User: The target is an anti-sigma factor antagonist from an unclassified Rhodococcus.

Target sequence: MNRNHDTRSVEVTTARDGSVLIVSVRGDLDLDSTPMLTAALDRALSQTMPSAVIVDLTEVAFLSSTGMTALIDTHRRIGALAVVSNGPATTRPLMLVGLDEMLSLHADLDTALAAVSS

Starting nanobody sequence: QVQLVESGGGLVQAGGSLRLSCAVSGRTDDILLMGWFRQAPGKEREFVATIKTYIDKTLYADSVKGRFTISRDTAKNMVFLQMNSLKIEDTALYYCAVSKAISAGGRFRVSTVDYWGQGTQVTVSS

The two are predicted to dock like this:
Amino acid sequence: MNRNHDTRSVEVTTARDGSVLIVSVRGDLDLDSTPMLTAALDRALSQTMPSAVIVDLTEVAFLSSTGMTALIDTHRRIGALAVVSNGPATTRPLMLVGLDEMLSLHADLDTALAAVSS
Amino acid sequence: QVQLVESGGGLVQAGGSLRLSCAVSGRTDDILLMGWFRQAPGKEREFVATIKTYIDKTLYADSVKGRFTISRDTAKNMVFLQMNSLKIEDTALYYCAVSKAISAGGRFRVSTVDYWGQGTQVTVSS
Repeated sequence: MNRNHDTRSVEVTTARDGSVLIVSVRGDLDLDSTPMLTAALDRALSQTMPSAVIVDLTEVAFLSSTGMTALIDTHRRIGALAVVSNGPATTRPLMLVGLDEMLSLHADLDTALAAVSS
Repeated sequence: QVQLVESGGGLVQAGGSLRLSCAVSGRTDDILLMGWFRQAPGKEREFVATIKTYIDKTLYADSVKGRFTISRDTAKNMVFLQMNSLKIEDTALYYCAVSKAISAGGRFRVSTVDYWGQGTQVTVSS
């Protein structure tokens, strides 16, 4: 039978731009998939501590409360978290819960990079 | 590219009202904040009011709370500032502004504005 759960609906990639860690997410961030994000963050942060982290959500189709909790936990851990979000699937929930006021929120990656690199 | 054109400024007596309009043209789907700043002669540009575009939540400078109301017409890409109970100290050049970012703390700062209008003058006389 169709096992949409089993096909893994999220991809997480990391890259560095100087001392900035960029974490790009594609797909859904829900209870089942958010551990992929937290594992990628834990691995990257255990290597060299970045000066800032950017989590790019522009390819995220659904952002759950579990996904938002992971962003809160990342912010508390490093203090310099920026989020890239430019669609109703991610920007609306972030604004409704007030996370846009806790986190630095940007519509595109270039704006986020400029903000964290100064 | 985004262009902003303000209108509705003018001369008004203290206690009076004015409504400012801002026509926003260009691509707006990545704009997170729209709002108003003002600059009195010899002063730095200061925040007046903002609206978060995805949820229509409004924030105001303390000096204008209860007197000014920001609103928008999404279908027409218009932003408005209704100014009531105007005071002499409200005299300033009023700027429409938009941003693709929200700073930590939720403030709409001059440094985060991506596009400015040319401004419309509001002069309040006694």

All structures and binding outcomes here are computed predictions, not experimental measurements.

Is binding gained or reduced with the binder mutation D114S, numbering each chain sequentially?

Advisor: Gained, according to the prediction. This CDR3 position makes no lasting contact with the target as aspartate or serine, so the contacts do not explain the gain. D114S becomes part of the parent sequence, the running best on which each candidate is built and against which it is judged.

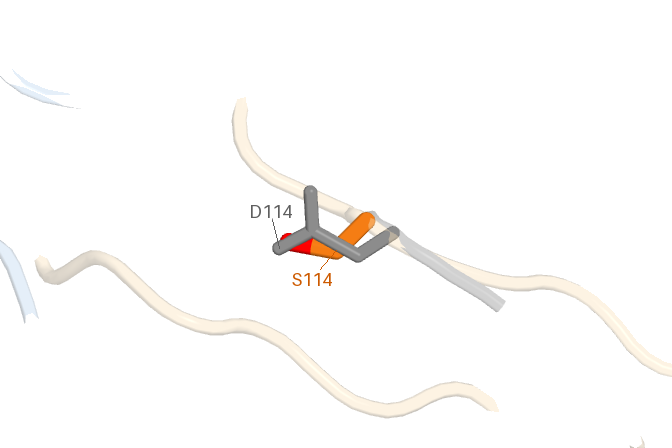
D114S is shown with the old side chain gray and the new one orange; target residues, blue in close-ups, are too distant to appear. Throughout, dashed lines are the polar contacts of just the one model drawn; the text counts only contacts that most of the models share.

User: Should I expect G105Y to leave binding intact, or change it?

Advisor: Expect a change, much for the worse. The binder's G105, in CDR3, forms a backbone-to-backbone hydrogen bond with target E101, whereas the tyrosine candidate cannot be placed reliably. That close approach may need glycine's small size or flexibility, and G105 stays.

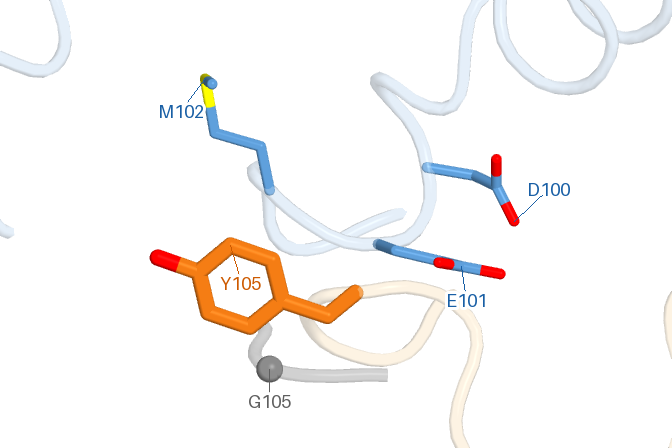
G105Y is overlaid on the parent's pose, beside target D100, E101 and M102.

User: My colleague thinks the I55F candidate binds more poorly than the parent sequence. Is that true?

Advisor: Yes, it is predicted to bind more poorly. Both side chains at this CDR2 position lie against target R92, M95 and L96. Binder D30 and Y54 gain packing against target A107 and R92, respectively, but Y54 loses its hydrogen bond to the target's N86 backbone and its contact with G87. The larger ring may nudge its neighbour aside, and I55 is kept.

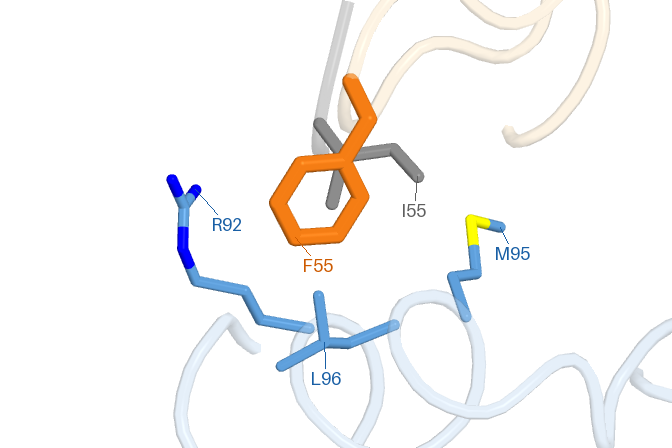
I55F is shown with target R92, M95 and L96.

User: Assess whether Y54L/I55V damages binding.

Advisor: It does; predicted binding suffers greatly. In the parent, binder Y54 rests against target G87, P88, T91 and M95 and hydrogen-bonds with N86 and R92, while binder I55 covers target R92, M95 and L96. No dependable binding arrangement emerges with the smaller pair. They may leave this surface underfilled, though their effects cannot be separated, and neither is adopted.

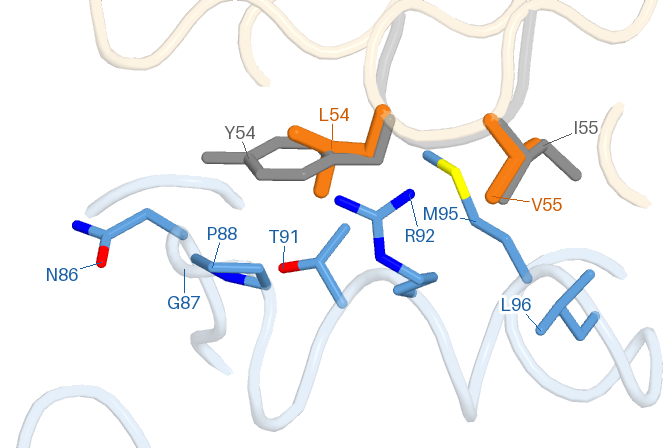
Y54L/I55V is overlaid on the parent's pose, with target N86, G87, P88, T91, R92, M95 and L96.

User: Does S103F make this a weaker binder?

Advisor: No, a stronger one in the prediction. The CDR3 serine only grazes target D100 and L103, whereas phenylalanine settles against target H106 and A115, plausibly burying more nonpolar surface. The backbone of binder A104 also gains a hydrogen bond to target S104, although binder I102 stops packing against target L105. S103F joins the parent sequence.

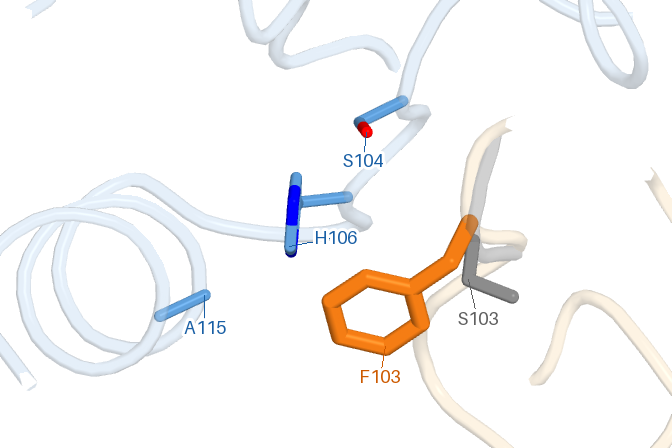
S103F is shown with target S104, H106 and A115.

User: Is binding gained or reduced with L32Y?

Advisor: Sharply reduced, the prediction says. Binder L32, in CDR1, nestles against target M95, L105 and H106, and with tyrosine the binder's placement becomes uncertain. A longer, polar-tipped ring probably fits this space poorly, and leucine stays.

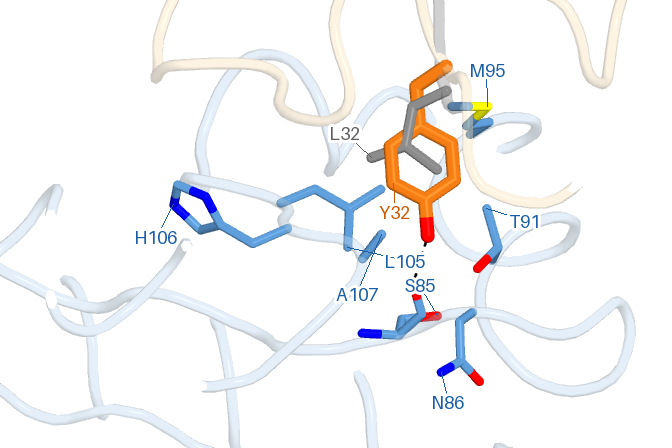
L32Y is shown with nearby target residues, including M95, L105 and H106.

User: Should I expect L59Y to leave binding intact, or change it?

Advisor: Expect it to stay about intact. The CDR2 leucine only brushes target E101, and tyrosine forms a hydrogen bond to it. However, binder I55 loses contact with target R92, and binder A104 loses its hydrogen bond to target S104. These changes may cancel out, and the mutation is not carried forward.

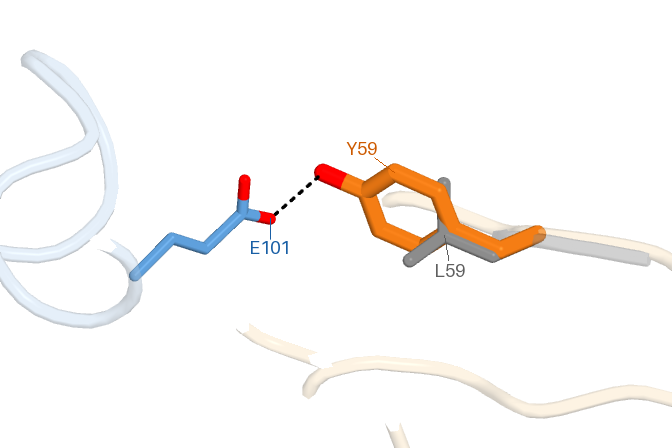
L59Y is shown with target E101.

User: Is my colleague right that I102V binds more poorly than the parent sequence?

Advisor: No, predicted binding is comparable. Either CDR3 residue sits against target D100 and pairs its backbone with target L105, so isoleucine's extra carbon seems dispensable. Binder L32 gains contact with target A107, while binder Y54 loses contact with target M95. The parent sequence keeps I102.

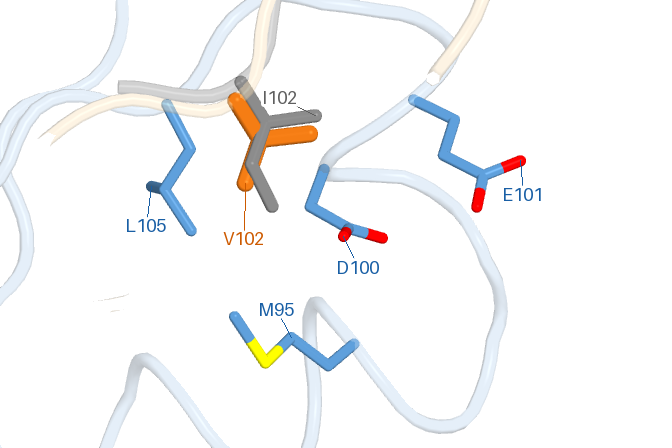
I102V is shown with target M95, D100, E101 and L105.

User: Assess whether Y54T damages binding.

Advisor: It does; modelled binding suffers. Threonine touches target T91, R92 and M95 and keeps the backbone hydrogen bond to R92. It loses the hydrogen bond to target N86 and the packing against G87 and P88, suggesting that tyrosine's reach to this loop matters. Binder Y54 is retained.

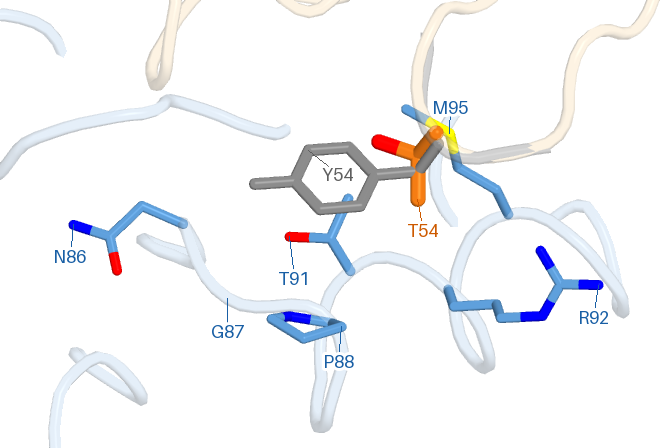
Y54T is shown with target N86, G87, P88, T91, R92 and M95.

User: Does D30Y/I102W make this a weaker binder?

Advisor: Yes, it is predicted to be far weaker. In CDR1, D30Y removes a negative charge near target D108 and adds contact with target N86. Binder W102 keeps isoleucine's contacts, adding packing against target E101 and a hydrogen bond to the target's D100 backbone.

Other packing appears too, but binder Y54 loses target M95, and binder A104 loses its bond to target S104. These contacts do not readily explain so large a drop. Neither mutation can be blamed alone, and both are dropped.

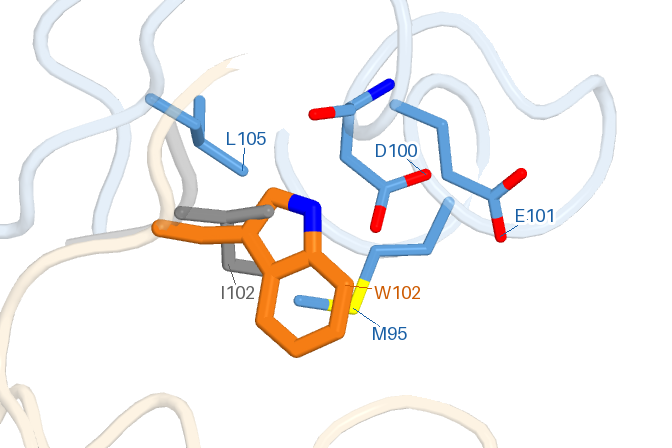
I102W is shown with target M95, D100, E101 and L105.

User: Is binding gained or reduced with L32T/F103N?

Advisor: Greatly reduced in the prediction. Binder L32 normally meets target M95, L105 and H106, and binder F103 meets target H106 and A115, but this candidate yields no trustworthy complex. Smaller, polar side chains probably sacrifice hydrophobic packing, though each mutation's share is unknown. The parent sequence stands.

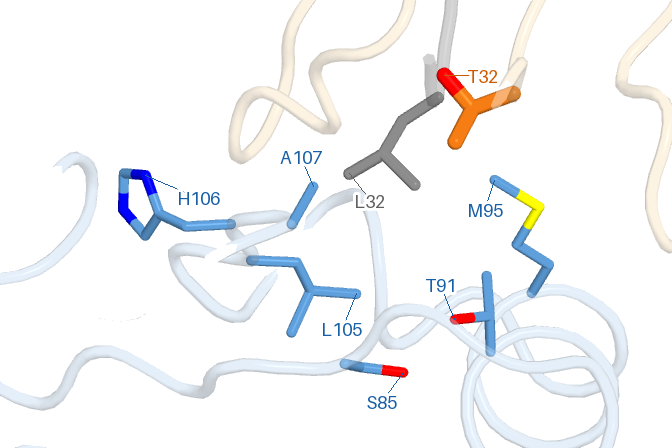
L32T is shown with nearby target residues, including M95, L105 and H106.

User: Should I expect Y54Q/G106F to leave binding intact, or change it?

Advisor: Expect a change for the worse. Glutamine keeps contact with target T91, R92 and M95 but lets go of the N86, G87 and P88 loop. In CDR3, binder F106 leans on target E101, which glycine scarcely reaches. The lost loop contacts echo Y54T, although G106F may also contribute, and neither mutation is kept.

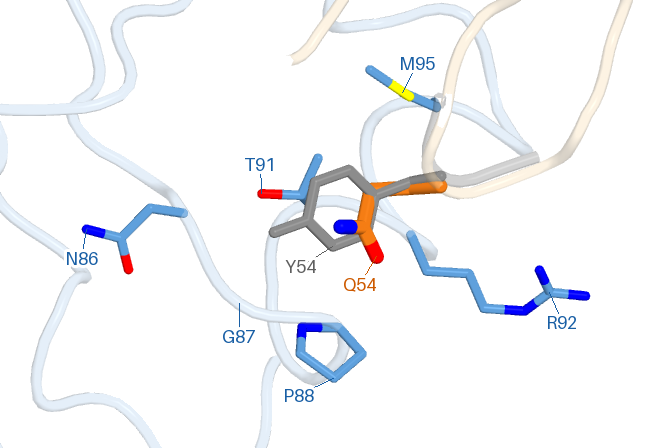
Y54Q is shown with target N86, G87, P88, T91, R92 and M95.

User: Is it true, as my colleague thinks, that K100R/F103I binds more poorly than the parent sequence?

Advisor: Yes, the prediction agrees with your colleague. In CDR3, arginine preserves lysine's salt bridge to target D108 and backbone pairing with A107, and adds packing there. Isoleucine only skims target S104 and H106, giving up phenylalanine's fit against H106 and A115, while binder A104 gains contact with target L103. Losing the ring is a plausible cause, but it is not tested alone here. Both mutations are set aside.

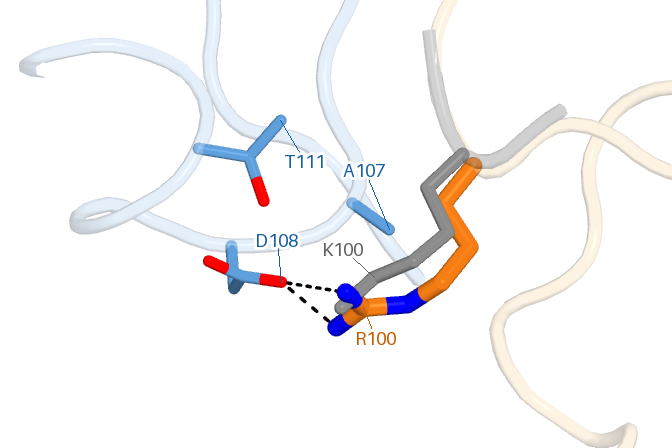
K100R is shown with target A107, D108 and T111.

User: Assess whether R109Y damages binding.

Advisor: It does; computed binding declines. Neither residue at this CDR3 position touches the target consistently, yet binder I55 loses contact with target R92 and binder A104 loses its hydrogen bond to target S104. An indirect effect on loop shape is possible, and R109 stays.

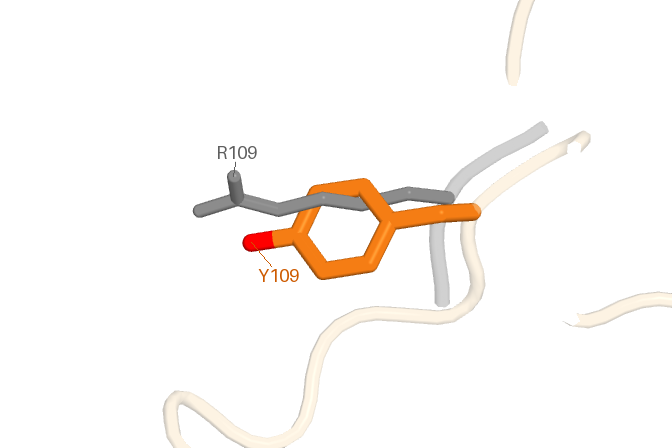
R109Y is shown with no target residue near enough to draw.

User: Does D29S/A104P make this a weaker binder?

Advisor: No, it is predicted to be stronger. Binder position 29, in CDR1, makes only glancing contact with target N86 either way. In CDR3, proline trades alanine's backbone hydrogen bond to target S104 for packing against target L103 and S104. Proline may stiffen the loop, and removing a negative charge may suit this acidic target, but the credit cannot be divided. Both mutations enter the parent sequence.

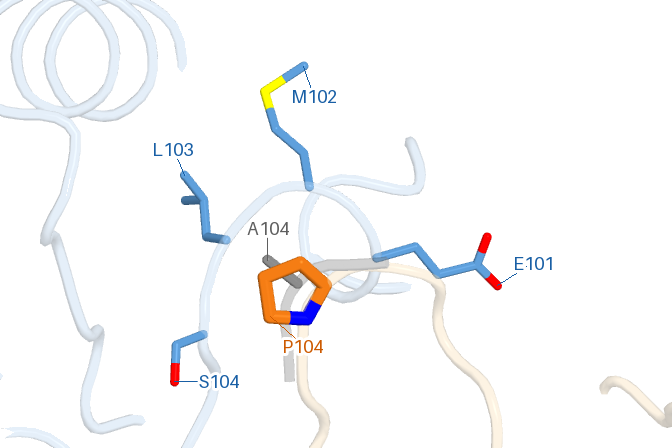
A104P is shown with target E101, M102, L103 and S104.

User: Is binding gained or reduced with S29W?

Advisor: Reduced, as modelled. Serine lightly touches target N86, while tryptophan finds no stable partner on the target. The contacts explain little, though a bulky side chain could disturb CDR1. Binder S29 remains.

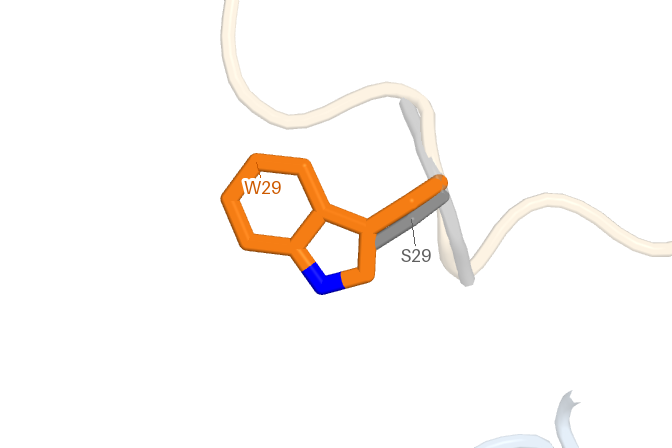
S29W is shown with no target residue near enough to draw.

User: Which design is best overall, and what does this target want from a binder?

Advisor: The best is D29S/S103F/A104P/D114S, which has a confidently modelled interface and is predicted to bind far better than the starting nanobody.

Final sequence: QVQLVESGGGLVQAGGSLRLSCAVSGRTSDILLMGWFRQAPGKEREFVATIKTYIDKTLYADSVKGRFTISRDTAKNMVFLQMNSLKIEDTALYYCAVSKAIFPGGRFRVSTVSYWGQGTQVTVSS

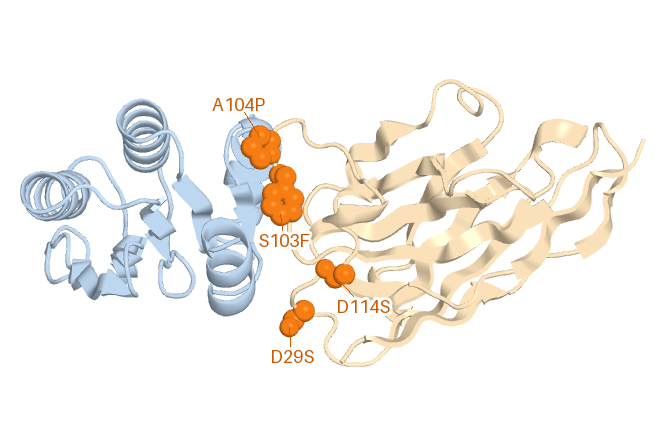
The final complex is shown with the target pale blue, the binder pale orange and the side chains that differ from the start as orange spheres.

The predictions favor well-fitted hydrophobic packing around target M95, with leucine at binder position 32, isoleucine at 55 and a tyrosine at 54 that reaches the target's N86 to P88 loop. Positive side chains complement the acidic patches: binder K52 pairs with target D100 and E101, and binder K100 with target D108, although no candidate tests removing these charges.

In CDR3, they favor preserving the backbone hydrogen bonds from binder positions 100, 102 and 105 to target A107, L105 and E101, respectively. Isoleucine or valine suits binder position 102, glycine suits 105, and phenylalanine at 103 covers target H106 and A115. They also favor binder P104 together with S29, and S114 and R109 away from direct contact.

The predictions argue against aromatic replacements at binder positions 29, 32, 55 and 105, and against shorter side chains at 54. Extra contacts alone do not ensure better predicted binding, especially when existing ones are lost in exchange.